The target was a DUF1877 family protein from Burkholderiales.

Target sequence: MLTDILVASTEDIPAILSGESANWPILKFKALDNMVLAGLWSALGGTTATEFEGEKHLRAHTQERWVFEFPEDFVRRLSAAQSEAIPGISAVWAKHDEMVHMGAEGPAIEPLVEALTKFAREATSQGKRLFLSMSL

Starting minibinder sequence: MRELKRLLRKAGSPLAALREFYRAFKKVNPELKLGFSTEEEREAYVSQPEYRELAKVFKARIAEIDAR

Co-folded model of the target and the binder:
């Protein structure tokens, strides 16, 4: 699956679901799905992180695209993470089951964590949300 | 590939199908890594014959589930 993170508003969900991306800040990943991201939320201390593995935060889907909204607690924890905390967060995230299956290593995923913290701060500063768009 | 498609066709929910798709594709692409992607890498990723085959079965299964 192709996996994108977008800074957008809830009214943008229909356009995101149709595959539009040019109007929003976007991070383009491969294999960064909702189950992998649940591991990151847990690494940040999220006590309900397993909810991101389920349908609770799935806003919409088609046969080709799934749109998840990052829960407010997840965005808040990302926004609050300081640069000094990133190596520790990355090391914990790399030990999550989905990450172990991919052979992820803590130092190699630090740039991903850094980018996500910056995106969360951008979303917060604009009064917007983070979305995961997963597509074929 | 036949067994991977069979497991995908048996998935009982949209998220179960998603998990089966990811696991199946990782088995046929053991070099799959988490990371940033360029448009060129994304095009190469989705153009793989095994990806296209699995994506067909996945879409059909999602359509079956959503029709219930």
């Amino acid at each position: 699956m192709l996996t994108d993170i977008l800074v957008a508003s809830t009214e943008d969900i229909p356009a995101i679901l149709s595959g539009e991306s040019a109007n929003w800040p976007i991070l383009k990943f491969k294999a960064l799905d909702n189950m992998v991201l649940a591991g990151l939320w847990s690494a940040l201390g999220g006590t309900t992180a397993t909810e991101f593995e389920g349908e609770k935060h799935l806003r919409a889907h088609t046969q080709e695209r799934w749109v998840f909204e990052f829960p407010e607690d997840f965005v808040r924890r990302l926004s609050a993470a300081q640069s000094e905390a990133i190596p520790g967060i990355s090391a914990v995230w790399a030990k999550h089951d989905e990450m172990v299956h991919m052979g992820a290593e803590g130092p190699a995923i630090e740039p991903l964590v850094e980018a996500l913290t910056k995106f969360a701060r951008e979303a917060t500063s604009q009064g917007k949300r983070l979305f995961l768009s997963m597509s074929l | 590939m036949r067994e991977l498609k069979r497991l995908l066709r048996k998935a009982g929910s949209p998220l179960a199908a998603l998990r089966e798709f990811y696991r199946a594709f990782k088995k046929v692409n053991p070099e799959l890594k988490l990371g940033f992607s360029t448009e060129e890498e994304r095009e190469a990723y989705v153009s793989q014959p095994e990806y296209r085959e699995l994506a067909k079965v996945f879409k059909a299964r999602i359509a079956e589930i959503d029709a219930r």

The structures and binding effects described here, however plausible, were computed rather than measured.

In the first round, with methionine in place of Arg42 and glutamate in place of Tyr45, both in helix 3, the binder was predicted to bind worse than the starting design. Glu45 kept the hydrogen bond to the target's Met1 backbone but left Leu2, while Met42 gave up the salt bridge to target Asp4 and the hydrogen bond to the Phe29 backbone. Either mutation could have been responsible, and neither was kept.

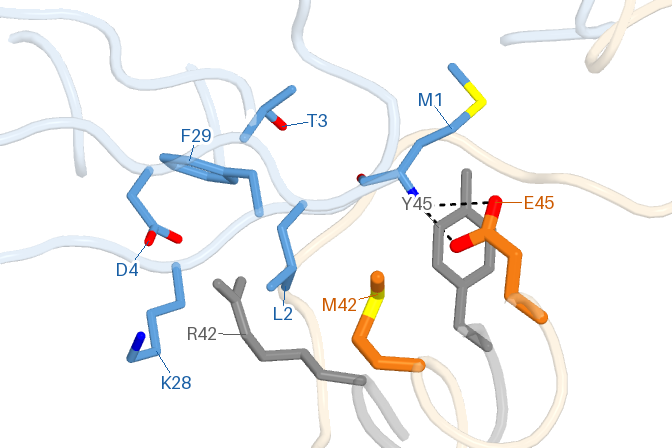
Methionine in place of Arg42 and glutamate in place of Tyr45, with old side chains gray, new ones orange, and target residues including Met1, Leu2 and Asp4 blue. Each close-up shows one of several predicted models, with close polar atoms joined by dashes; the text counts only contacts that most of the models share.

When glutamine stood in place of Gly35, predicted binding went down. This loop glycine had formed a backbone-to-backbone hydrogen bond with target Lys30, whereas glutamine merely rested against Phe29. Such close pairing of main chains probably left little room for a side chain.

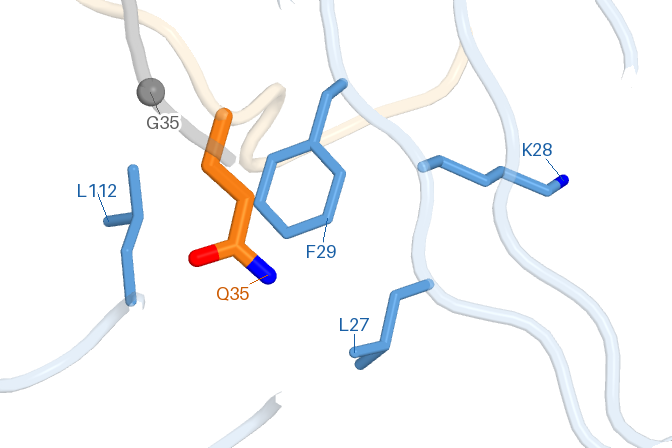
Glutamine in place of Gly35, near target Lys28, Phe29 and Leu112.

Valine in place of Leu15, together with alanine in place of Leu34, had a favorable predicted effect. Val15, in helix 2, touched target Gly54 and Glu55 as leucine had. In the loop, Leu34 had reached target Leu32, Trp93, Met99, Met102 and Leu112, while alanine lay against Ala31 and Leu32. The binder's Arg19 also gained a salt bridge to Glu98, and its Tyr22 a hydrogen bond to the Met1 backbone. This round could not divide the credit, and both mutations entered the running best.

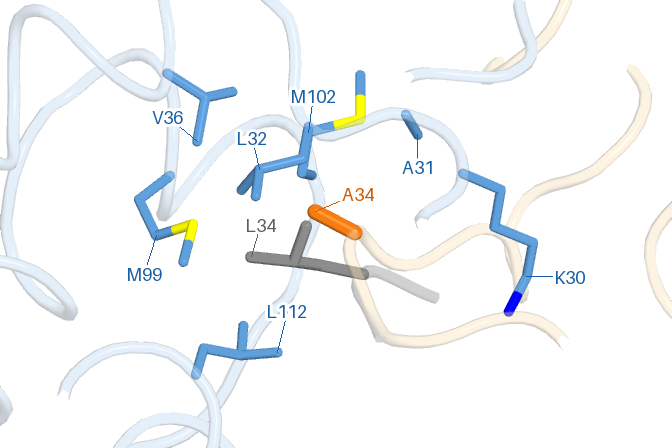
Alanine in place of Leu34, near target Ala31, Leu32, Met99 and Met102.

Carrying arginine in place of Lys59, the binder was expected to bind like the running best. Either positive side chain reached from helix 4 to form a salt bridge with target Glu64 and touch Gln63 and Leu136. Lysine stayed.

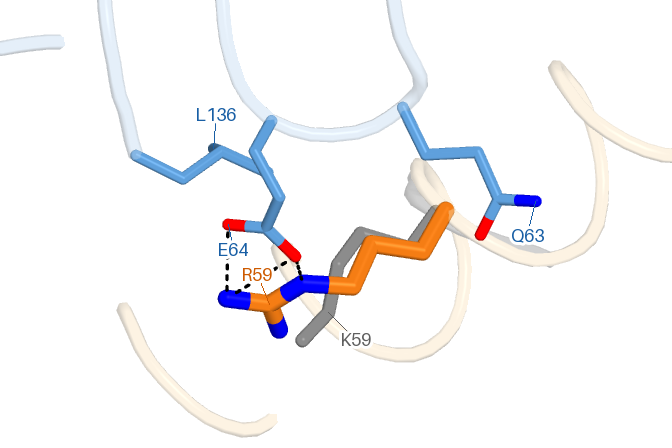
Arginine in place of Lys59, beside target Gln63, Glu64 and Leu136.

For lysine in place of Arg23 with asparagine in place of Ser37, computed binding was lower. Arg23, in helix 2, had paired with target Glu98 and leaned on His101, but lysine found no lasting partner. In the loop, Asn37 lost serine's hydrogen bonds to the target backbone at Lys28 and Phe29. Either loss may have mattered, and the pair was dropped.

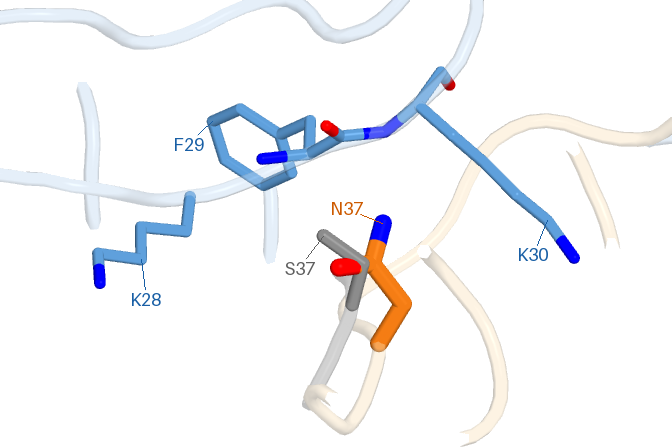
Asparagine in place of Ser37, alongside target Lys28, Phe29 and Lys30.

With tryptophan in place of Tyr22, in helix 2, the modelled binder held the target about as well as before. The larger ring exchanged the hydrogen bond to the target's Met1 backbone for one to Asp33, and lost touch with Met102 and Met134. Gains and losses apparently balanced, and tyrosine remained.

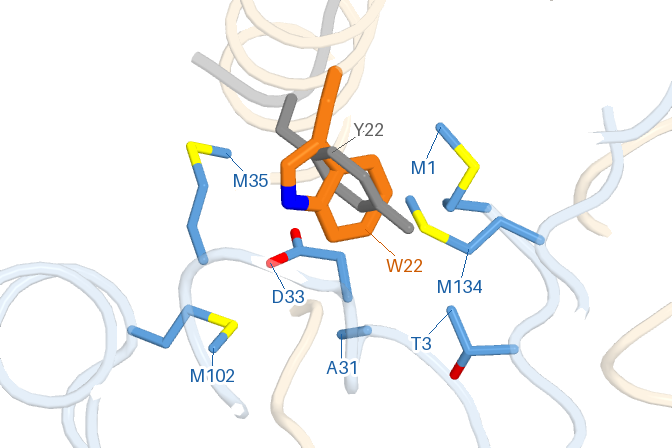
Tryptophan in place of Tyr22, among target Met1, Ala31, Asp33 and Met102.

When isoleucine was put in place of Leu18, predicted binding stayed about level. Both isomers reached from helix 2 into the hydrophobic patch formed by target Met1, Trp66, Phe68 and Met134, which seemed tolerant of the shift in branching. The running best was unchanged.

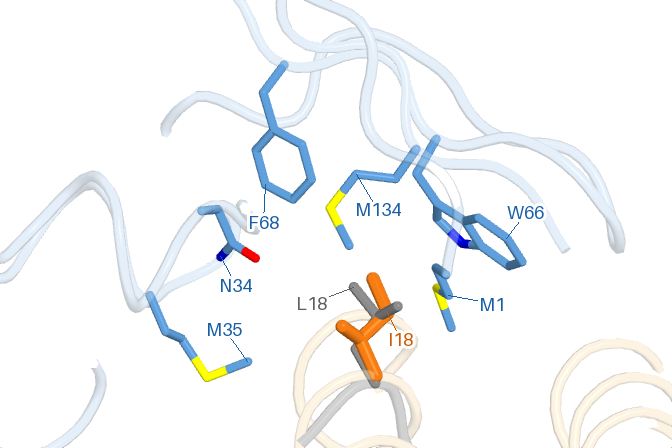
Isoleucine in place of Leu18, among target Met1, Trp66, Phe68 and Met134.

The computed effect of methionine in place of Gly35 was unfavorable. The backbone hydrogen bond to target Lys30 disappeared again, and the new side chain only grazed Phe29, Lys30, Ala108 and Ile109. That polar and nonpolar replacements fared alike suggested a problem of space or backbone shape.

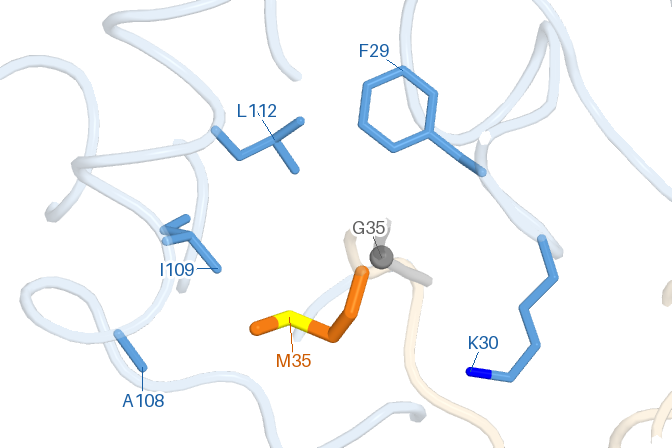
Methionine in place of Gly35, near target Phe29, Lys30, Ala108 and Ile109.

Carrying tryptophan in place of Phe25, the binder was predicted to bind better than the running best, and succeeded it. Neither ring at this helix 2 position made sustained contact with the target. Nearby, the binder's Arg19 traded its salt bridge with Glu98 for a hydrogen bond to the Glu53 backbone, and its Tyr22 met target Met35. The effect may have been indirect, as the contacts gave no clear explanation.

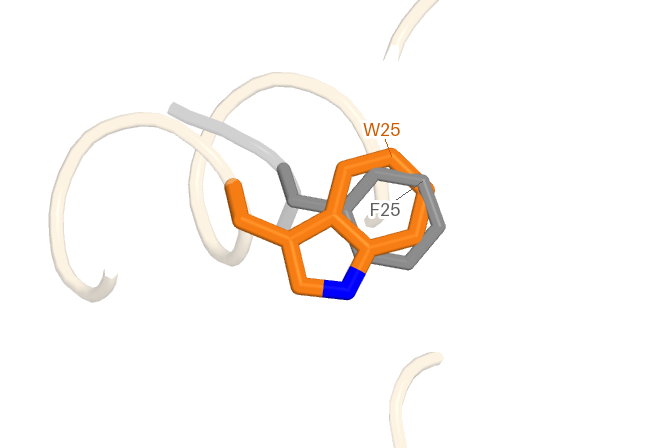
Tryptophan in place of Phe25, with no target residue near enough to show.

For methionine in place of Tyr51, in helix 4, expected binding was lower. Tyrosine had touched both ends of the target chain, Met1 and Leu136, whereas methionine reached only Leu136, and the binder's Phe58 also parted from Met1. The broad ring probably covered this surface better than a flexible chain could, and it was retained.

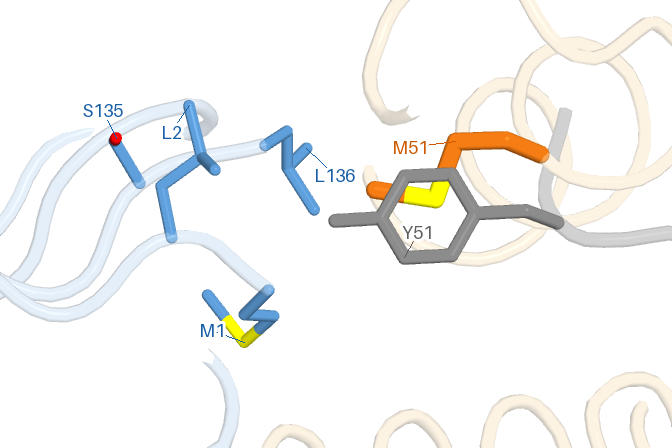
Methionine in place of Tyr51, near target Met1, Leu2 and Leu136.

With isoleucine in place of Phe58, also in helix 4, the binder was predicted to bind much the same. Isoleucine kept contact with target Trp66 and Leu136 but not Met1, while binder residues 13 to 15 gained hydrogen bonds to Glu55 and Trp66. A smaller hydrophobic residue seemed adequate, but it was not adopted.

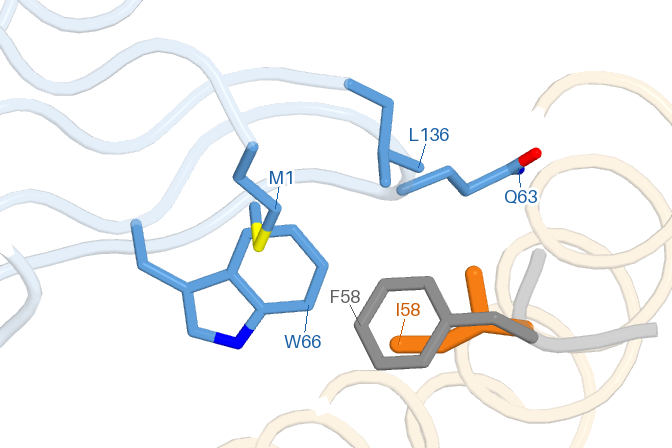
Isoleucine in place of Phe58, near target Met1, Trp66 and Leu136.

When asparagine stood in place of Tyr22, computed binding went up. In the running best, tyrosine had lain across target Ala31, Asp33, Met35 and Met102. Asparagine kept the Asp33 contact and hydrogen-bonded to the Met1 backbone, while the binder's Arg23 settled against target Met35. A compact amide may have suited this partly polar site better than either large ring, and the mutation was carried forward.

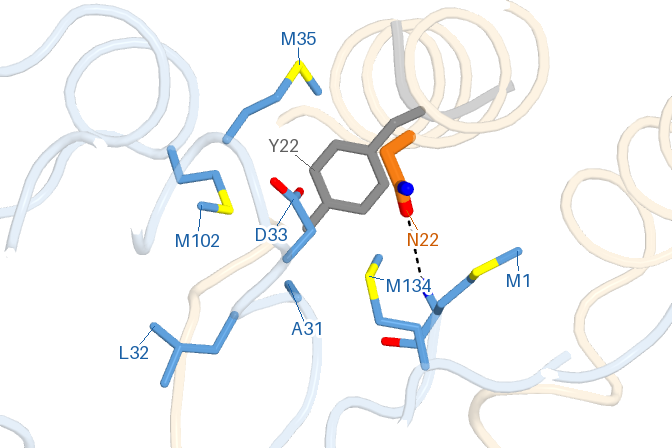
Asparagine in place of Tyr22, among target Met1, Asp33 and Met35.

Leucine in place of Ala34, a return to the starting residue, was unfavorable for predicted binding. Alanine had by now been touching target Ala31, Met99 and Met102, and leucine again extended to Trp93 and Leu112. However, the binder's Lys33 and Ser37 each lost a hydrogen bond to the target backbone, at Met102 and Lys28 respectively. Deeper hydrophobic contact may have come at the expense of the loop's fit, and alanine stayed.

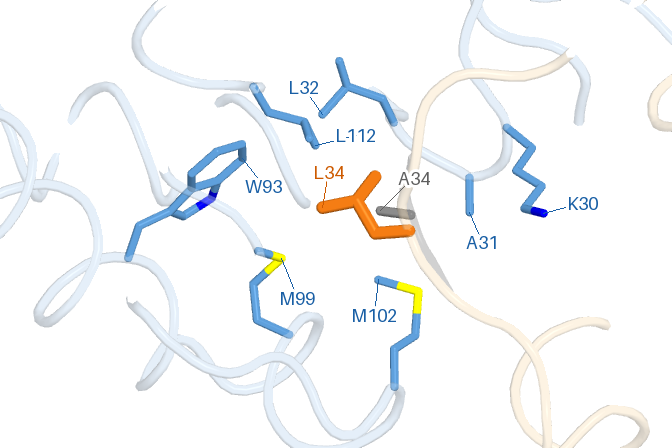
Leucine in place of Ala34, among target Trp93, Met99, Met102 and Leu112.

Carrying leucine in place of both Ala34 and Phe58, the binder was expected to bind like the running best. Leu34 made the same contacts as in the previous round. Leu58, like isoleucine earlier, kept target Trp66 and Leu136 and released Met1, and the binder's Ser13 and Pro14 gained hydrogen bonds to Glu55 and Trp66. These may have offset the cost of Leu34, but neither mutation was kept.

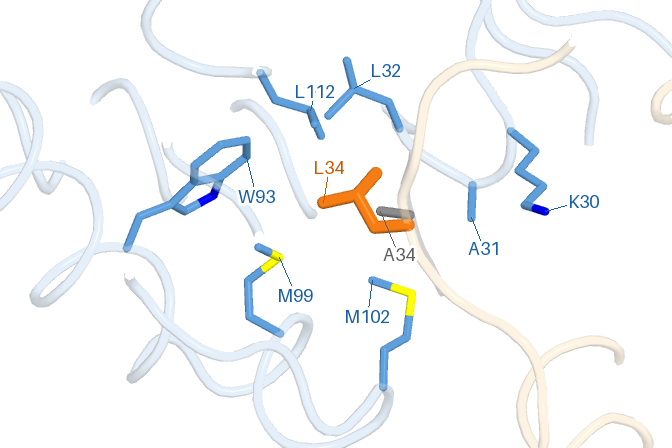
Leucine in place of Ala34 in the double mutant, near target Leu32, Trp93 and Met99.

For arginine in place of Lys59, now tried on the newer running best, modelled binding was steady. The salt bridge to target Glu64 and the contact with Leu136 both persisted, again suggesting that either positive residue served. Lysine was retained.

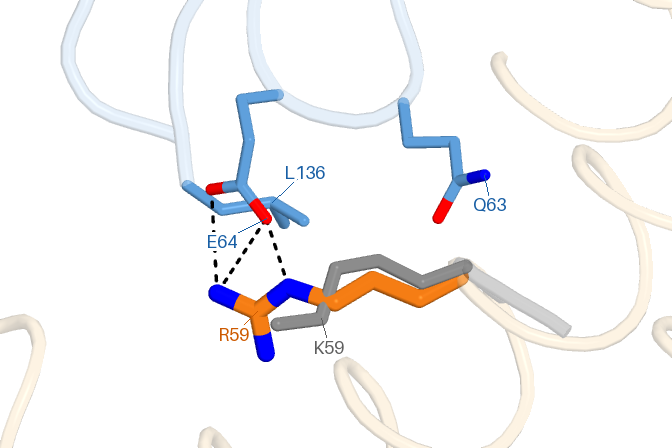
Arginine in place of Lys59, with target Gln63, Glu64 and Leu136.

With phenylalanine in place of Asn22 and arginine in place of Lys59, the binder was predicted to bind worse. Arg59 preserved lysine's contacts and had been neutral alone, which pointed to position 22. Phenylalanine touched target Asp33 and Met35 but lost the hydrogen bond to Met1. Unlike tyrosine, tryptophan and asparagine, it had no polar side-chain group to offer.

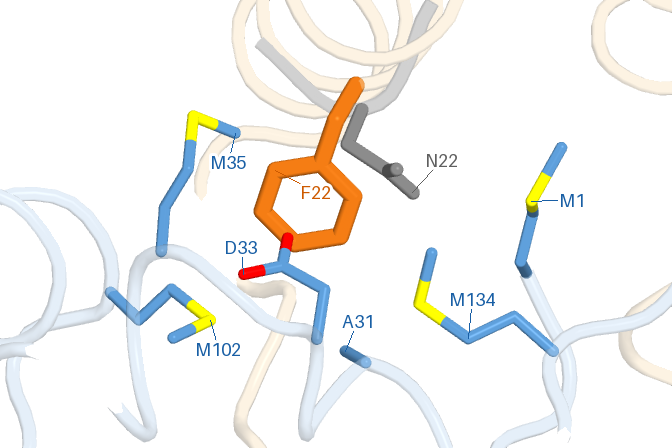
Phenylalanine in place of Asn22, near target Met1, Asp33 and Met35.

The best design overall carried valine in place of Leu15, asparagine in place of Tyr22, tryptophan in place of Phe25 and alanine in place of Leu34, and was predicted to bind far better than the start.

Final sequence: MRELKRLLRKAGSPVAALREFNRAWKKVNPELKAGFSTEEEREAYVSQPEYRELAKVFKARIAEIDAR

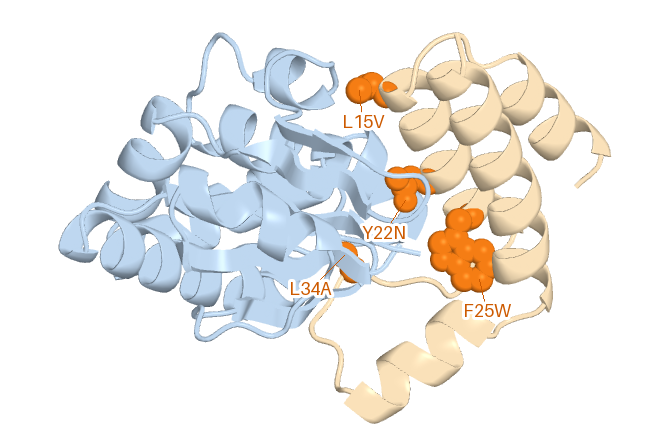
The final complex, with the target pale blue, the binder pale orange and the mutated side chains as orange spheres.

The predictions favored a binder whose loop lay close along the target backbone from Lys28 to Lys30, with alanine at 34, glycine at 35 and serine at 37, and with its Phe36 against target Phe29, Pro111 and Leu112. The target's hydrophobic surface around Met1, Trp66 and Leu136 accepted leucine or isoleucine at binder position 18 and phenylalanine or isoleucine at 58, but preferred tyrosine to methionine at 51. A small hydrogen-bonding residue did best at 22, and tryptophan helped at 25 for unclear reasons. Positive binder residues at 23, 26, 42 and 59 met the target's Glu98, Asp33, Asp4 and Glu64.

The predictions weighed against long side chains at 35, phenylalanine at 22 and leucine at 34 as a lone mutation. They also disfavored the paired replacements that stripped salt bridges and hydrogen bonds, at Arg42 with Tyr45 and at Arg23 with Ser37.